Q: What surface does this minibinder cover on its target, an OmpA-like domain-containing protein from an Acidobacteriota bacterium?

Target: MENIKLTIATLCIILIWAGHSFAQNPPKFDEFGDVNCEDEMARLDNLAVQLQTDPGTVGHIIVYGGRFGRRGEARARASRIKTYLVKTRGVDASRILTIDGGYRENLAVEIWMWPRSVGVPKASPTVELKDVRFKKGKIKKRDYYHCGEMY

Starting binder: GIESLKKLIEEYKQGGVSALQVIFAHDRVFMSIMRSPNIKNNPKKFEEAKELHKLYMEENKAYKEEAKSGDDPEIAKKYIEKFEKIIEKLEEII

Predicted structure:
């Protein structure tokens, strides 16, 4: 019985120290593709809740255009996301910073929530502009209206 | 939808999610319903839902004012109960 108690106590101490040794930049908060408005709003609401819980933090929204996407789709998506967080959820505009991510195979959004002191996360594009084949036509209505617009 | 919102309210009562997550979820339900074809294309139902959303926004504003002095769980519980009543009325419309 005493050997079991000592073993359990040692395991608990190791777990406590392992937790204290993880002083790194906060992990990615969320990542998603071209999801519908219901899914996007739910993910953005999670961010808005956490920003209000952790007042010294900034939400960094990196948006990547798709290899076969429309010109301007990433910029429109970034603007739509910021407008939703600021206008619909009342997040201070200075706490939402958008970043041009360049391109990936498909449109993608990364959300990083970092303390102001940590700085700005780096984009990680996987497709070079020369390899992008833009679709014809205007960006779609859903790409530039924020998801909280009802009437 | 509404079914997901009811599950989220139960998680809140058990301490599994924050009051703010529940409040935002109520608003998402309104946004979704206002866009649905059954409401959007029915002017009478649209106006009824719009009036309920207006009531929700008034209660949400009152919650924000009452919660200014700190995070009081009893204040959050009070307003979530009011929001539940508004959603019950919305269910009767759709």
């Amino acid at each position: 019985m005493e050997n079991i108690k000592l073993t359990i106590a040692t395991l608990c101490i190791i777990l406590i120290w392992a937790g204290h040794s993880f002083a790194q930049n906060p992990p990615k908060f969320d990542e998603f593709g071209d999801v519908n408005c219901e899914d996007e709003m739910a993910r953005l609401d999670n961010l808005a809740v956490q920003l209000q819980t952790d007042p010294g933090t900034v939400g960094h929204i990196i948006v990547y255009g798709g290899r076969f996407g429309r010109r301007g789709e990433a910029r429109a998506r970034a603007s739509r996301i910021k407008t939703y967080l600021v206008k619909t959820r009342g997040v201070d505009a200075s706490r939402i910073l958008t970043i041009d991510g360049g391109y990936r195979e498909n449109l993608a959004v990364e959300i990083w929530m970092w303390p102001r002191s940590v700085g700005v996360p780096k984009a990680s594009p996987t497709v070079e502009l020369k390899d992008v084949r833009f679709k014809k036509g205007k960006i779609k209505k859903r790409d530039y209206y924020h998801c909280g617009e009802m009437y | 939808g509404i079914e997901s919102l009811k599950k989220l309210i139960e998680e809140y009562k058990q301490g599994g999610v924050s009051a703010l997550q529940v409040i935002f979820a109520h608003d998402r339900v309104f946004m979704s319903i206002m866009r649905s074809p059954n409401i959007k294309n029915n002017p009478k139902k649209f106006e009824e839902a719009k009036e309920l959303h207006k009531l929700y926004m008034e209660e949400n504003k009152a919650y924000k004012e009452e919660a200014k002095s700190g995070d009081d769980p009893e204040i959050a519980k009070k307003y979530i109960e009011k929001f539940e009543k508004i959603i019950e009325k919305l269910e009767e419309i759709i």

A: It covers a helical patch, including M41, A42, D45, V49 and R89, and the tail from C147 to Y151. Binder helix 2 spans both, and helix 4 also meets the tail. All structures and outcomes here are computed, not measured.

Q: What comes of changing the binder's S to D at position 18, L to H at 20 and R to H at 28?

A: The variant ranks far worse, with no reliable pose. In the parent sequence, the best design so far, R28 forms a salt bridge with target D45, while L20 rests on target V49 and S18 grazes it. Losing the charge pair may matter, but no substitution is isolated.

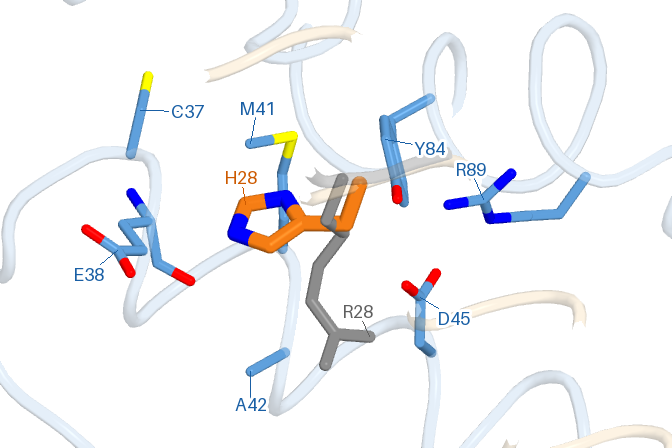
R to H at 28 (old gray, new orange), overlaid on the parent pose, with target residues including M41 and D45 in blue. Only one of the repeated predictions is pictured each time, with dashes for its possible hydrogen bonds; the text follows the consensus of the predictions, so the two can differ.

Q: And F to V at position 24, D to I at 27 and K to R at 50?

A: Far worse too, and its placement is uncertain. The parent's F24 lies against target D45, V49 and R89, D27 pairs with R89, and K50 meets target Y151. Valine offers less surface, and isoleucine cannot form a salt bridge.

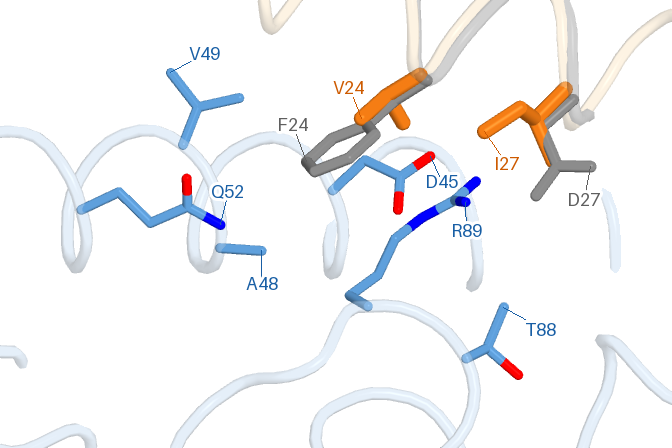
F to V at 24 and D to I at 27, overlaid on the parent pose near target V49 and R89.

Q: What about V to A at position 17, N to K at 38 and N to F at 60?

A: This step ranks better and becomes the parent sequence. Positions 17 and 38 make no steady contact, while F60 on helix 4 now brushes target T88. F24's backbone hydrogen bond to target R89 and R35's packing on target C147 disappear, so the contacts hardly explain the gain.

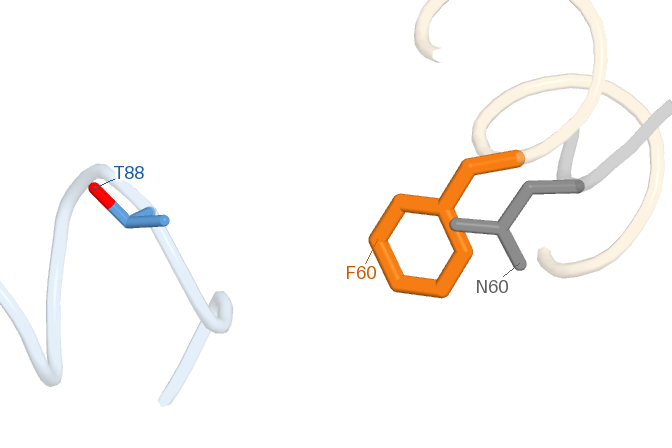
N to F at 60, beside target T88.

Q: How about R to V at position 28, R to H at 35 and K to A at 64?

A: It ranks far worse, without a dependable pose. Valine cannot pair with target D45, and histidine may be too short for R35's hydrogen bonds to the target backbone at C147 and E149. The parent's K64 only skims target G90.

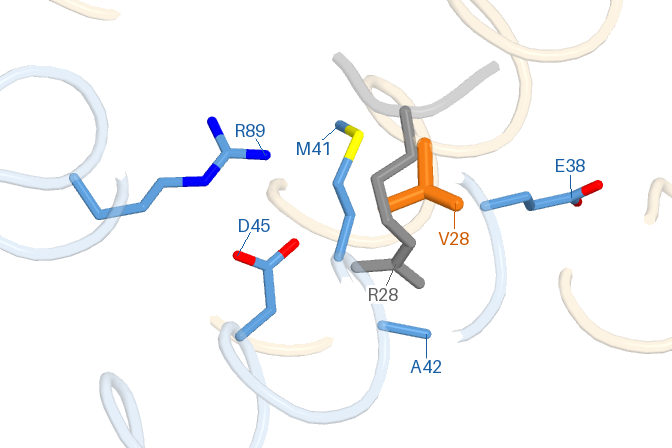
R to V at 28, with target M41, A42 and D45.

Q: What follows from M to Y at position 31, R to W at 35 and H to L at 53?

A: A far worse ranking. Y31 meets target C37 and M41, abandoning methionine's contacts with G148 and M150. W35 trades backbone hydrogen bonds for packing on target M150 and Y151, which binder positions 34 and 53 both lose. The pose shifts, perhaps to accommodate the larger rings.

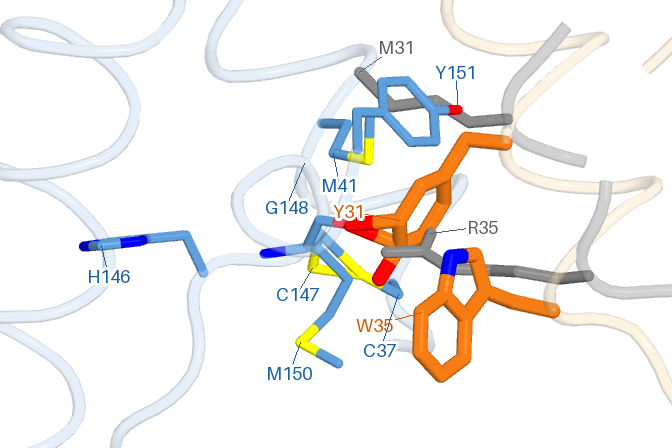
M to Y at 31 and R to W at 35, with target M41, M150 and Y151.

Q: And Q to V at position 21, with R to Q at both 28 and 35?

A: That ranks far worse and yields no trustworthy pose. The parent's Q21 touches target V49. Glutamine can donate hydrogen bonds but lacks arginine's charge and reach, which probably suit target D45 and the tail's backbone.

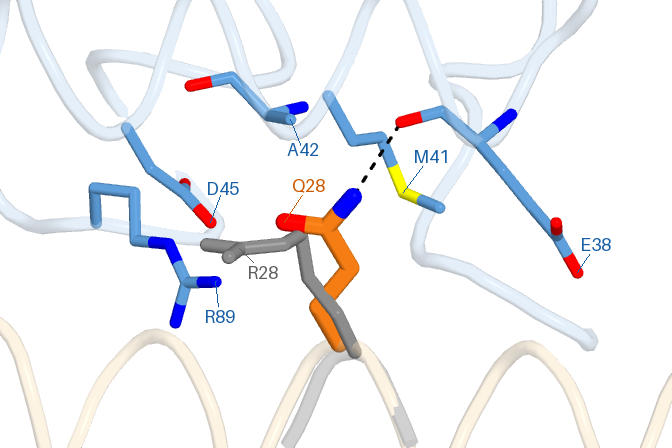
R to Q at 28, with target M41, A42 and D45.

Q: What of R to V at position 35, F to M at 46 and K to R at 50?

A: The design ranks worse. All three positions lose hold of the target's tail: 35 of its backbone, 46 and 50 of Y151. Binder H53's hydrogen bond to Y151 also goes, suggesting a looser tail.

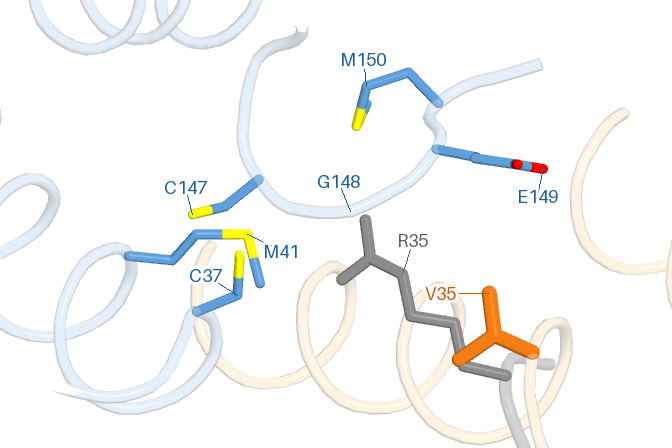
R to V at 35, with target C147 through M150.

Q: Suppose the substitutions are L to M at position 20, Q to M at 21 and R to Y at 35?

A: Then it ranks far worse. Both methionines reach target V49, but position 20 loses target Q52, and Y35 lies on target M150 without arginine's hydrogen bonds. The binder shifts, and its M34 leaves the tail.

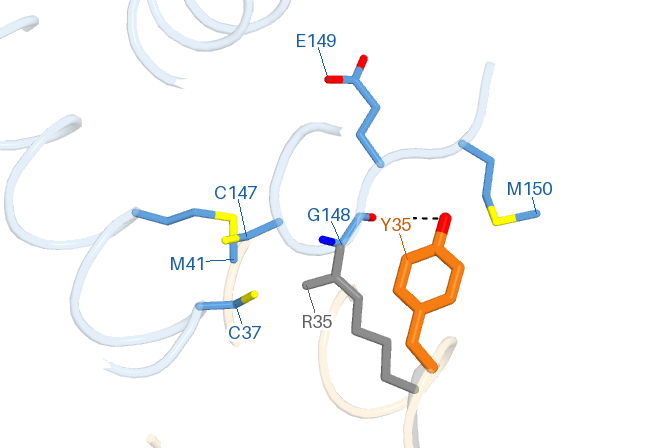
R to Y at 35, with target C147, E149 and M150.

Q: And I to N at position 87, E to N at 88 and I to V at 94?

A: It ranks about level, so the parent sequence stays. These positions, in helix 5 and the end loop, have no steady target contact before or after. Some tail contacts lapse elsewhere, apparently at little cost.

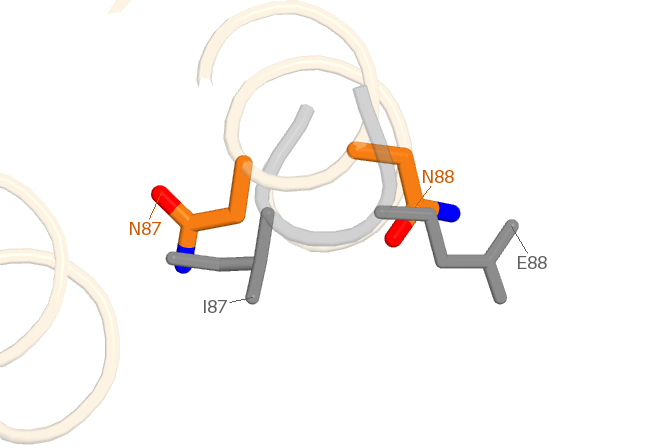
I to N at 87 and E to N at 88, with no target residue near enough to draw.

Q: How do F to K at position 24, K to F at 50 and H to L at 53 fare?

A: Together they rank far worse, with no convincing pose. K24 would put a positive charge near target R89, and leucine cannot reproduce H53's hydrogen bond to target Y151. Either could contribute.

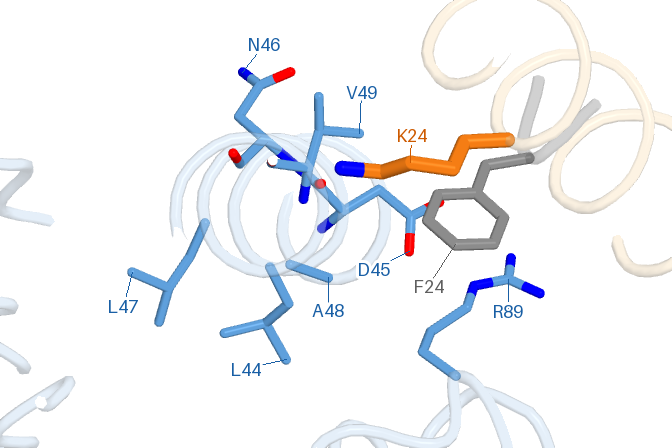
F to K at 24, overlaid on the parent pose near target D45, V49 and R89.

Q: What about K to Q at position 64, D to N at 71 and I to L at 87?

A: The result ranks better, and all three carry forward. Q64 lightly touches target R89 as well as G90, while 71 and 87 make no steady contact. Binder R35 gains packing on target M150 but loses its bond to E149. Removing a positive charge near R89 may help, though that is not isolated.

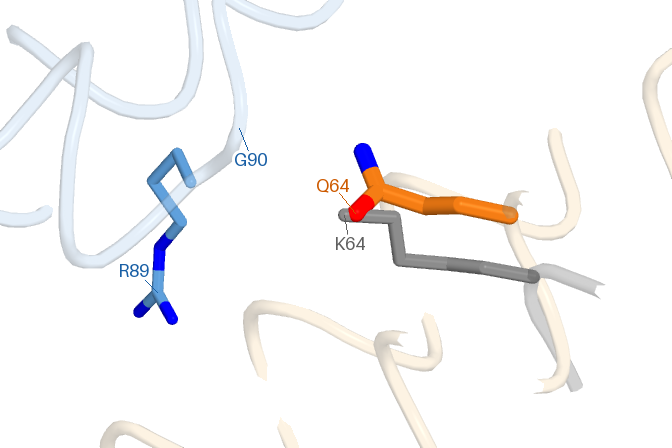
K to Q at 64, with target R89 and G90.

Q: And Q to I at position 21, R to M at 28 and M to H at 57?

A: This step ranks far worse. I21 still meets target V49, and M28 keeps target M41 but loses A42 and the D45 salt bridge, suggesting that packing cannot replace the charge. H57 only grazes target T88, where methionine packs, and several contacts with target M150 vanish.

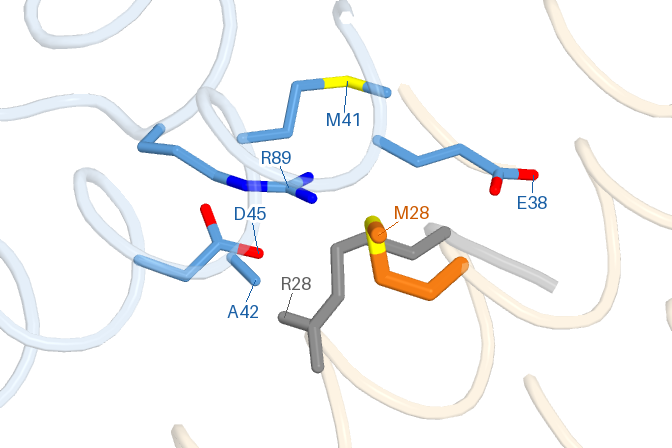
R to M at 28, with target M41, A42 and D45.

Q: What happens with L to M at position 20, R to S at 28 and Q to E at 64?

A: It ranks far worse and cannot be placed reliably. Serine removes the positive partner of target D45, a loss shared by every replacement tried at 28.

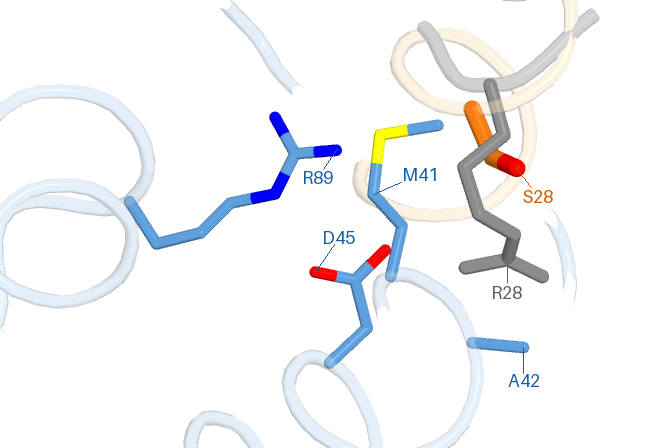
R to S at 28, overlaid on the parent pose near target M41 and D45.

Q: How about F to M at position 24, F to L at 46 and K to F at 50?

A: That combination ranks worse. M24 retains target D45 and R89 but loses A48 and V49, so it seems to fill the site less fully. F50 still rests on target Y151, which L46 brushes, while binder M31 and M34 lose target M150.

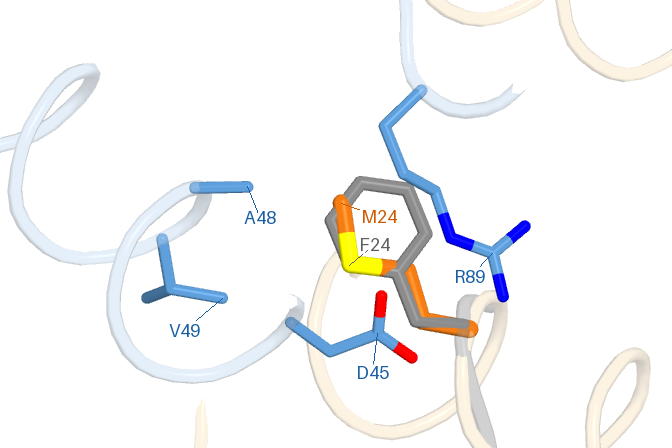
F to M at 24, with target D45, A48, V49 and R89.

Q: And L to F at position 20, F to Q at 46 and K to E at 50?

A: Far worse than the parent sequence. F20 touches target V49 as well as Q52, but Q46 and E50 leave the tail, and R35 loses its bond to target C147. Those losses plausibly outweigh the added packing.

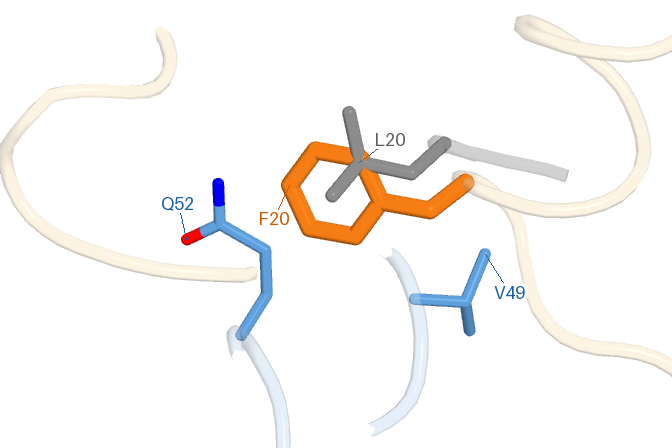
L to F at 20, with target V49 and Q52.

Q: What of L to F at position 20, F to R at 24 and M to L at 34?

A: The variant ranks far worse, its pose unresolved. Arginine replaces a well-packed ring and may repel target R89, while leucine may not preserve M34's contact with target M150.

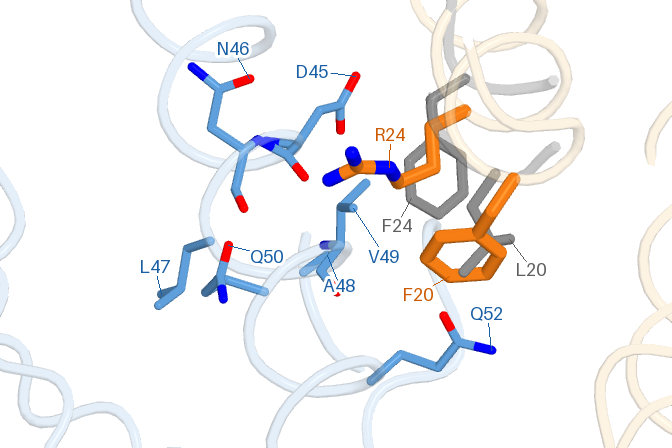
F to R at 24 and L to F at 20, overlaid on the parent pose near target D45, V49 and Q52.

Q: Which design is best overall?

A: The one carrying A17, K38, F60, Q64, N71 and L87. It ranks far better than the start, with a confidently predicted interface.

Its sequence: GIESLKKLIEEYKQGGASALQVIFAHDRVFMSIMRSPKIKNNPKKFEEAKELHKLYMEEFKAYQEEAKSGNDPEIAKKYIEKFEKILEKLEEII

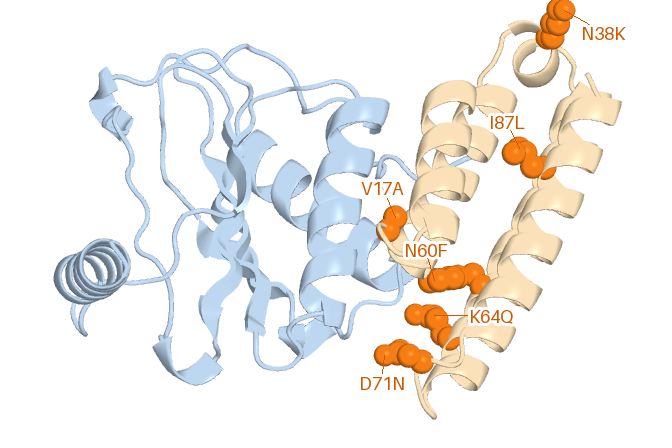
The final complex, target pale blue and binder pale orange, with substituted side chains as orange spheres.

Q: What does this target want from a binder?

A: On helix 2, the predictions favor an aromatic F24 against target A48 and V49, an acidic D27 for target R89 and a basic R28 for target D45. For the target's tail they favor flexible, nonpolar M31 and M34, a long hydrogen-bond donor in R35, and K50 alongside target Y151. Binder M57 and F60 add hydrophobic packing on target T88 and R89.

Because the substitutions come in groups, each preference is an inference. The predictions argue against neutralizing 28, shrinking or charging 24, putting rings at 35, and giving up the hold on the tail.